Reshaping an antibody Fv against a bacterial HicB-like antitoxin

The starting design was an antibody Fv set against a bacterial HicB-like antitoxin domain protein, with VH lying along a target strand and VL reaching toward nearby loops and aromatic side chains. All structures and binding effects here were computed, and experiments might show otherwise.

Target: MLYPVHIEPGDATHAHGITVPDFPGCFSAADDWSEIPGKVQEVAEAHFADGEPMPGPSDLQRWVESRQYEGGFWLLVDIDRSRGSID

Starting design: VH: EVQLVQSGAEVKKPGASVKVSCKASGYTFTDYDMHWVRQAPGQGLEWIGGIRPEHTMIYYRRKFQGRVTMTADTSTSTVYMELSSLRSEDTAVYYCARIVTLRRDDDDPDDYWGQGTLVTVSS VL: DVQVTQSPSSLSASVGDRVTITCRSSQSVNDSKGNNYFSWYLHKPGKAPQLLIYDISNRASGVPDRFSGSGSGTDFTLTISSLQPEDFATYYCLQIYGPILTFGQGTKVEIK

Numbering ran sequentially along each chain, without an antibody scheme. In CDR-H2, VH Thr56 and Ile58 formed backbone hydrogen bonds with target Asp78 and Leu76, while VH Met57 and Tyr59 covered target Leu75. In CDR-L1, VL Lys33 met target Asp31 and VL Asn35 met target Trp33. In CDR-L3, VL Tyr97 rested on target Pro9, and VL Pro99 and Ile100 on target Phe73. This design was the first reference.

1. VL p.Asn35Asp + p.Tyr97Leu + p.Ile100Thr was predicted to bind far worse than the reference. The original residues had touched target Trp33, Pro9 and Phe73, respectively, and the mutant could not be placed reliably. Lost aromatic and nonpolar surface was a plausible cause, though no single swap could be blamed.

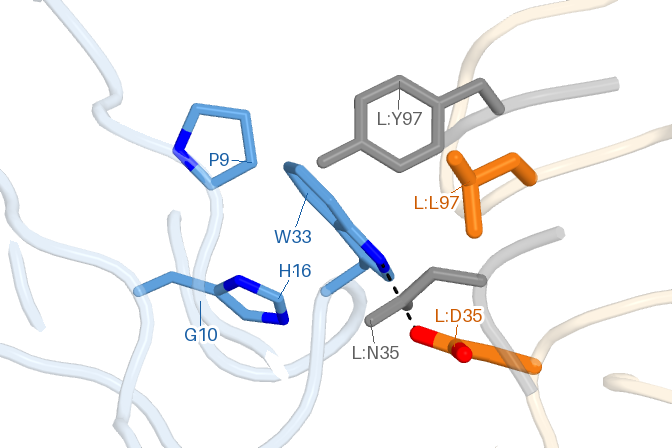
VL p.Asn35Asp and p.Tyr97Leu near target Pro9, Gly10, His16 and Trp33, with old side chains gray, new ones orange and target residues blue. Dashes in these pictures mark polar contacts in a single prediction; the text goes by what most predictions agree on, which may be fewer bonds.

2. The combination VH p.Arg52His + VH p.Arg103Asn + VL p.Gly98Ser was expected to hurt binding. VL Ser98 lay against target Trp33 and made a backbone hydrogen bond to it, where glycine had only grazed it. Neither new VH residue held a steady contact, and the contacts did not explain the setback.

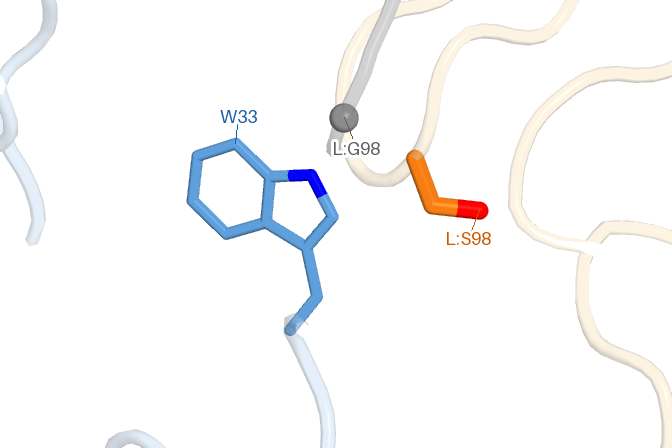
VL p.Gly98Ser beside target Trp33.

3. VH p.Arg52Leu + VL p.Asn30Asp + VL p.Ser32Gly was predicted to bind better and became the reference. VH Leu52 gave up arginine's faint contact with target Trp33 and Ser34, while VH Thr56 settled against target Pro37. VL position 30 still had no lasting contact, and VL position 32 still brushed target Ala12. The benefit may have come indirectly, through loop shape.

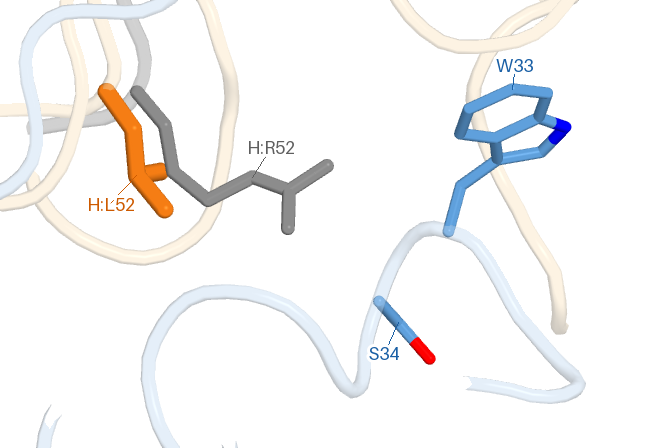
VH p.Arg52Leu near target Trp33 and Ser34.

4. With VH p.Thr56Ser + VH p.Val100Leu + VL p.Gly34Asn, predicted binding was about unchanged, and the reference stayed. VH Ser56 kept the backbone bond to target Asp78 but no longer leaned on target Pro37, and VH Leu100 made no steady contact. VL Asn34 skimmed target Asp32 and Trp33, while VL Lys33 reached target Gly10, Asp11 and His16. Gains and losses may have cancelled.

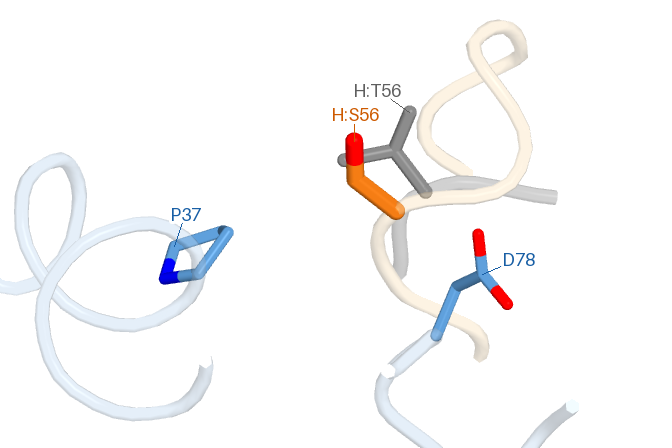
VH p.Thr56Ser with target Pro37 and Asp78.

5. The mutant VH p.Thr56Ser + p.Thr101Ile was predicted to bind worse. Serine again kept the bond to target Asp78 and lost the fit against target Pro37, while VH position 101 engaged the target in neither form. Since the same serine had appeared in a neutral mutant, an indirect effect of VH Ile101 was possible.

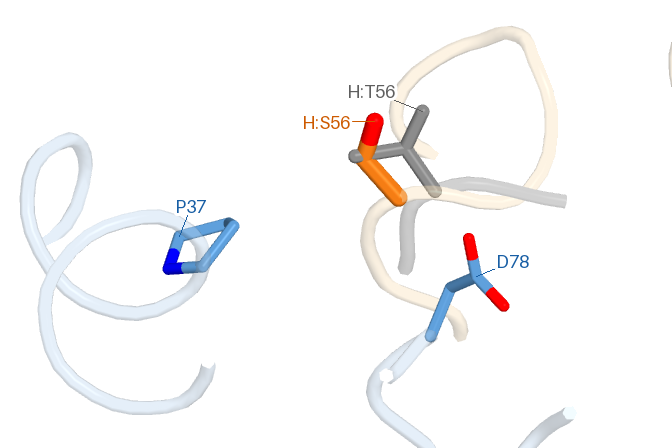
VH p.Thr56Ser beside target Pro37 and Asp78.

6. Together, VH p.Thr56Tyr + VH p.Met57Phe + VL p.Tyr97Glu were expected to hurt binding greatly. No dependable pose emerged. The new VH rings may have crowded the surface around target Pro37 and Leu75. Glutamate also put a charge where VL Tyr97 had covered target Pro9 and Trp33 and bonded to the backbone of target Gly10.

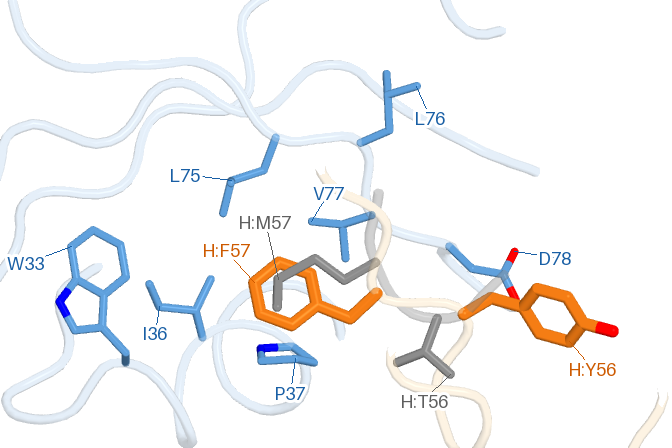
VH p.Met57Phe and p.Thr56Tyr among target Trp33, Pro37, Leu75 and Asp78.

7. VH p.Ile58Glu + VL p.Asn35Asp was predicted to bind worse. VH Glu58 retained the backbone bond to target Leu76 and touched target Leu2. VL Asp35 turned glancing contacts into hydrogen bonds with target His16 and Trp33, but sat close to target Asp32. That repulsion, a charge beside leucine, or the lost contact between VH Thr56 and target Pro37 may have outweighed the new bonds.

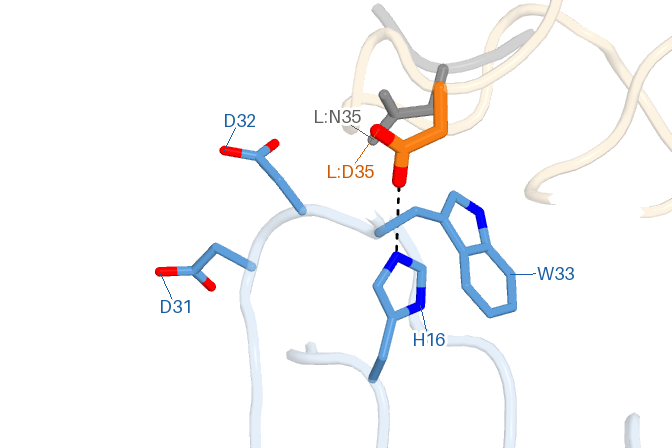
VL p.Asn35Asp with target His16, Asp31, Asp32 and Trp33.

8. For VL p.Lys33Tyr + p.Tyr97Thr, the prediction was far worse binding. VL Tyr33 spread over target Asp11, Ala12, His14 and Asp31 but lacked lysine's charge and its bond to the target His14 backbone. VL Thr97 lost hold of target Pro9 and Gly10 and scarcely reached target Trp33. Either swap could have been costly.

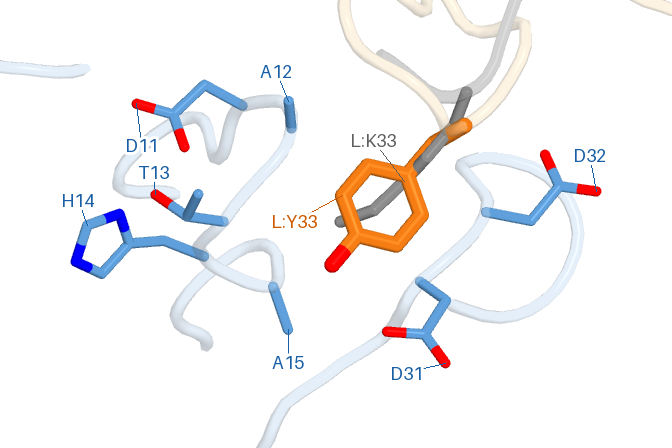
VL p.Lys33Tyr near target Asp11, Ala12, His14 and Asp31.

9. The swaps VH p.Met57Tyr + VL p.Gly98Phe + VL p.Pro99Phe were expected to hurt. Both phenylalanines pressed against target Trp33 and Phe73, but VH Tyr57 traded target Leu75 for Trp33, and VL Tyr97 came off target Pro9. The added bulk seemed to displace useful contacts as it made new ones.

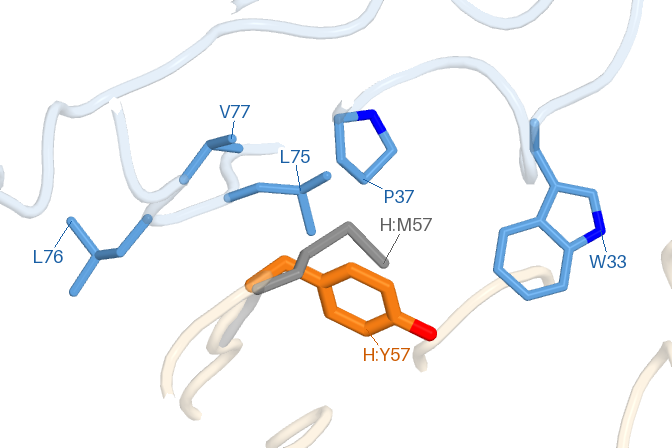
VH p.Met57Tyr with target Trp33, Pro37 and Leu75.

10. VH p.Thr56Met + p.Met57Val + p.Arg104Ile was predicted to bind far worse. Its placement on the target was uncertain. VH Arg104 had made no lasting contact, so suspicion fell on the other swaps, where a longer side chain and a shorter, branched one may have spoiled the fit over target Pro37 and Leu75.

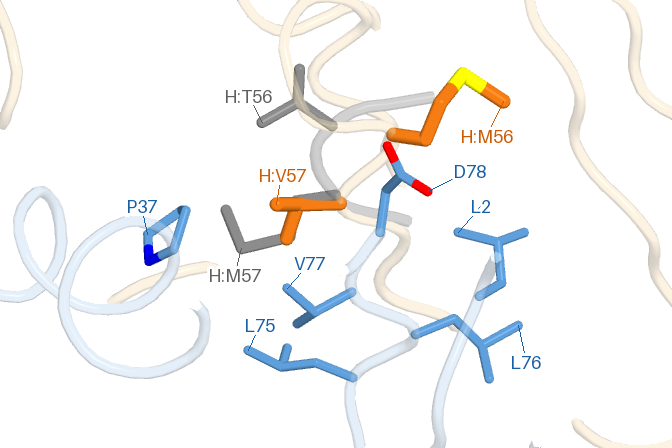
VH p.Met57Val and p.Thr56Met near target Leu2, Pro37, Leu75 and Asp78.

11. Pairing VH p.Ile58Leu + VL p.Gly98Ser was expected to hurt severely. The complex could not be modelled with confidence. VH Ile58 had bonded to the target Leu76 backbone, and its branched side chain may have favored the strand shape needed. VL Ser98, next to target Trp33, had also featured in mutant 2, so both swaps remained suspect.

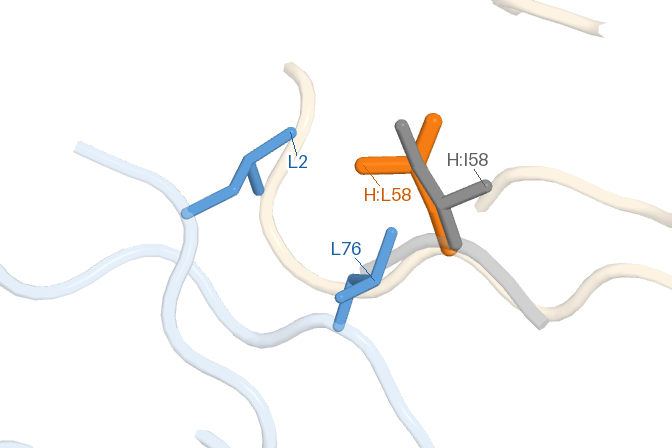
VH p.Ile58Leu beside target Leu2 and Leu76.

12. The mutant VH p.Tyr59His + p.Arg104Lys was predicted to bind far worse. It yielded no trustworthy pose. VH Tyr59 had covered target Leu75, whereas VH Arg104 had no steady partner, suggesting that the smaller, more polar histidine suited this nonpolar patch poorly.

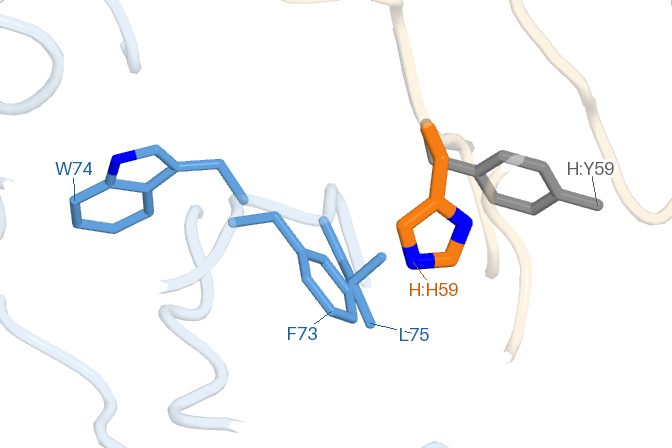
VH p.Tyr59His, overlaid on the reference pose, with target Phe73, Trp74 and Leu75.

13. VH p.Thr56Leu + VL p.Lys33Arg + VL p.Pro99Asn was expected to hurt binding greatly. Without a reliable structure, its new contacts were unknown. Asparagine removed the proline ring that had rested on target Trp33 and Phe73, and leucine added bulk near target Pro37. Either might have mattered, and arginine's part could not be separated.

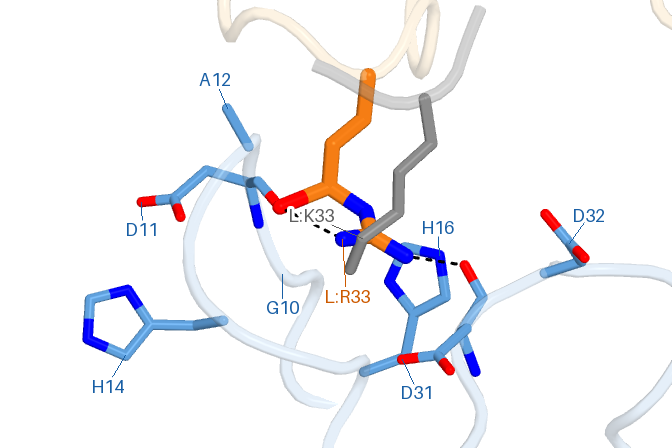
VL p.Lys33Arg near target Asp11, His14, His16 and Asp31.

14. VL p.Asp31Ser + p.Lys33Arg was expected to help, and this mutant became the reference. VL Lys33 had touched target Asp31 and bonded to the target His14 backbone. Arginine formed a salt bridge with target Asp31 and hydrogen bonds to the backbones of target Asp11, Ala12 and His14, so its broad, charged tip apparently suited this acidic site. VL Ser31 lost a backbone bond to target Ala12 but removed a negative charge near target Asp11, and may also have contributed.

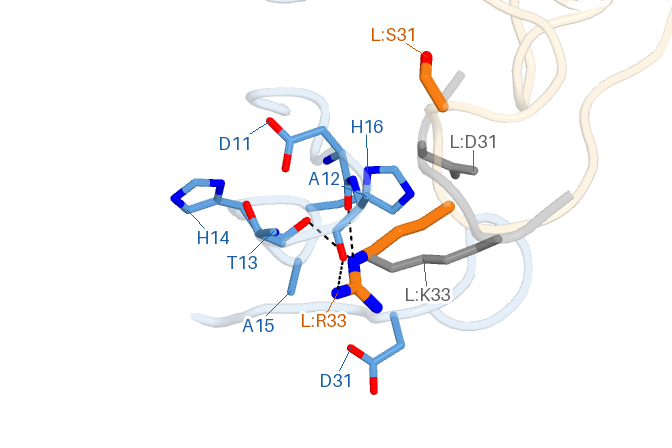
VL p.Lys33Arg and p.Asp31Ser with target Asp11, Ala12, His14, His16 and Asp31.

15. Against that reference, VH p.Ile58Leu + VL p.Gly32Lys + VL p.Arg33Lys was predicted to bind far worse. VL Lys33 kept the salt bridge to target Asp31 but lost arginine's hydrogen bonds to the target loop. VH Leu58 retained its bond to target Leu76, and VL Lys32 leaned on target Ala12. Charge alone seemed insufficient at VL position 33, although the other swaps may have shared the blame.

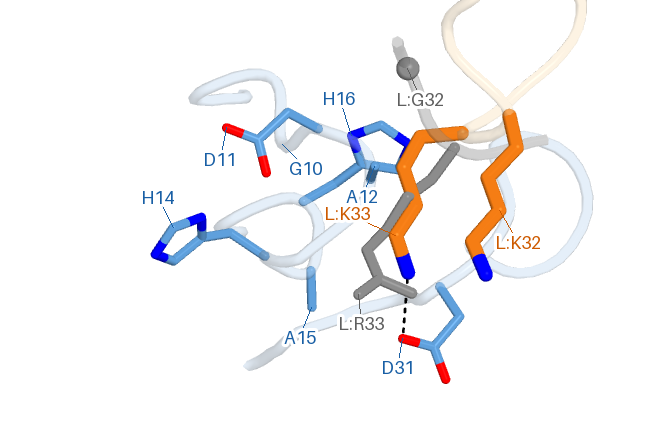
VL p.Arg33Lys and p.Gly32Lys near target Asp11, Ala12, His14 and Asp31.

16. Worse binding was predicted for VL p.Arg33Ser + p.Ile100Tyr. Serine only grazed target Asp11 and Ala12, giving up arginine's network. VL Tyr100 stayed on target Phe73 and added a hydrogen bond to the target Trp74 backbone, which apparently did not compensate.

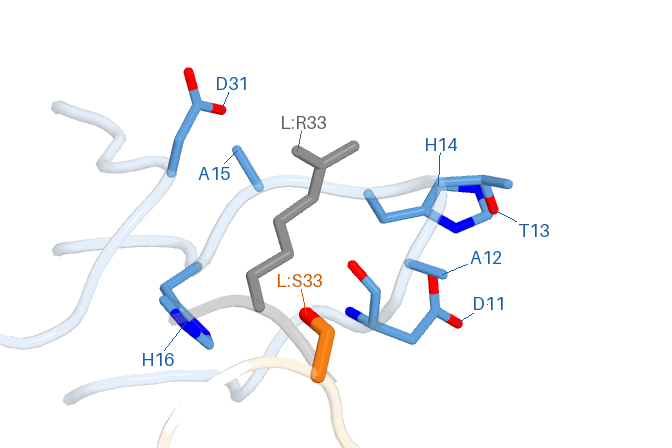
VL p.Arg33Ser with target Asp11, Ala12, His14 and Asp31.

17. VH p.Thr56Ser + VH p.Val100Leu + VL p.Leu101Gly was predicted to bind better and became the reference. VH Ser56 only brushed target Pro37 and Asp78, which threonine had held, and the other positions had no steady contact before or after. These contacts did not explain the gain. Both VH swaps had appeared in the neutral mutant 4, hinting at a role for VL Gly101, but the backgrounds differed.

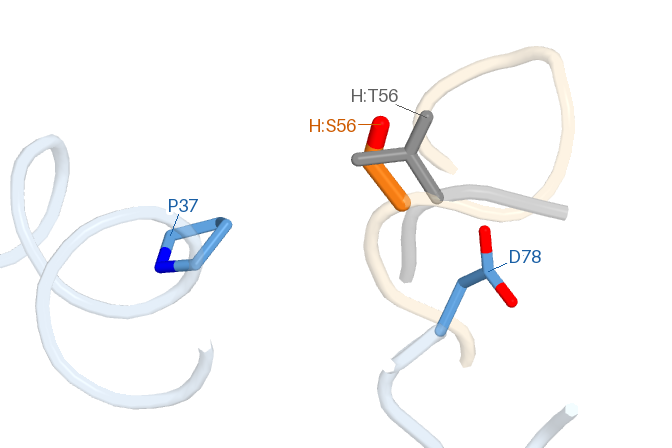
VH p.Thr56Ser near target Pro37 and Asp78.

The best design overall was mutant 17, which also carried the swaps of mutants 3 and 14. It was predicted to bind far better than the start, with a confidently modelled interface in which VH His55 supplied the backbone bond to target Asp78.

Final design: VH: EVQLVQSGAEVKKPGASVKVSCKASGYTFTDYDMHWVRQAPGQGLEWIGGILPEHSMIYYRRKFQGRVTMTADTSTSTVYMELSSLRSEDTAVYYCARILTLRRDDDDPDDYWGQGTLVTVSS VL: DVQVTQSPSSLSASVGDRVTITCRSSQSVDSGRGNNYFSWYLHKPGKAPQLLIYDISNRASGVPDRFSGSGSGTDFTLTISSLQPEDFATYYCLQIYGPIGTFGQGTKVEIK

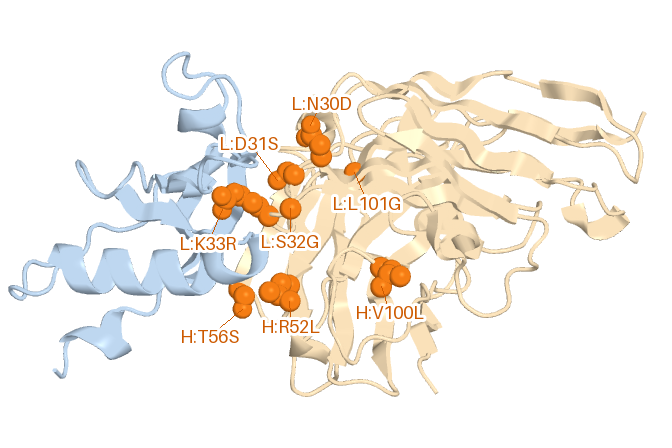
The whole final complex, with the target pale blue, the binder pale orange and side chains that differ from the start as orange spheres.

The predictions favored a binder that paired its CDR-H2 backbone with target Leu76 and Asp78. That stretch fared best with small threonine or serine at VH 56, methionine at VH 57 over target Pro37 and Leu75, isoleucine at VH 58 beside target Leu2, and tyrosine at VH 59 on target Leu75. The nonpolar surface of target Pro9, Trp33 and Phe73 favored VL Tyr97, Pro99 and Ile100, with glycine kept at VL 98. The acidic loops around target Asp11 and Asp31 favored arginine at VL 33, offering both charge and hydrogen bonds, flanked by neutral VL Ser31 and Asn35.

Because swaps always came in groups, the warnings were inferences. The predictions argued against bulk at VH 56 or VL 98, acidic residues at VH 58 or VL 35, and replacing VH Met57, Ile58 or Tyr59, or VL Tyr97 or Pro99. Extra contacts alone were no assurance of better predicted binding.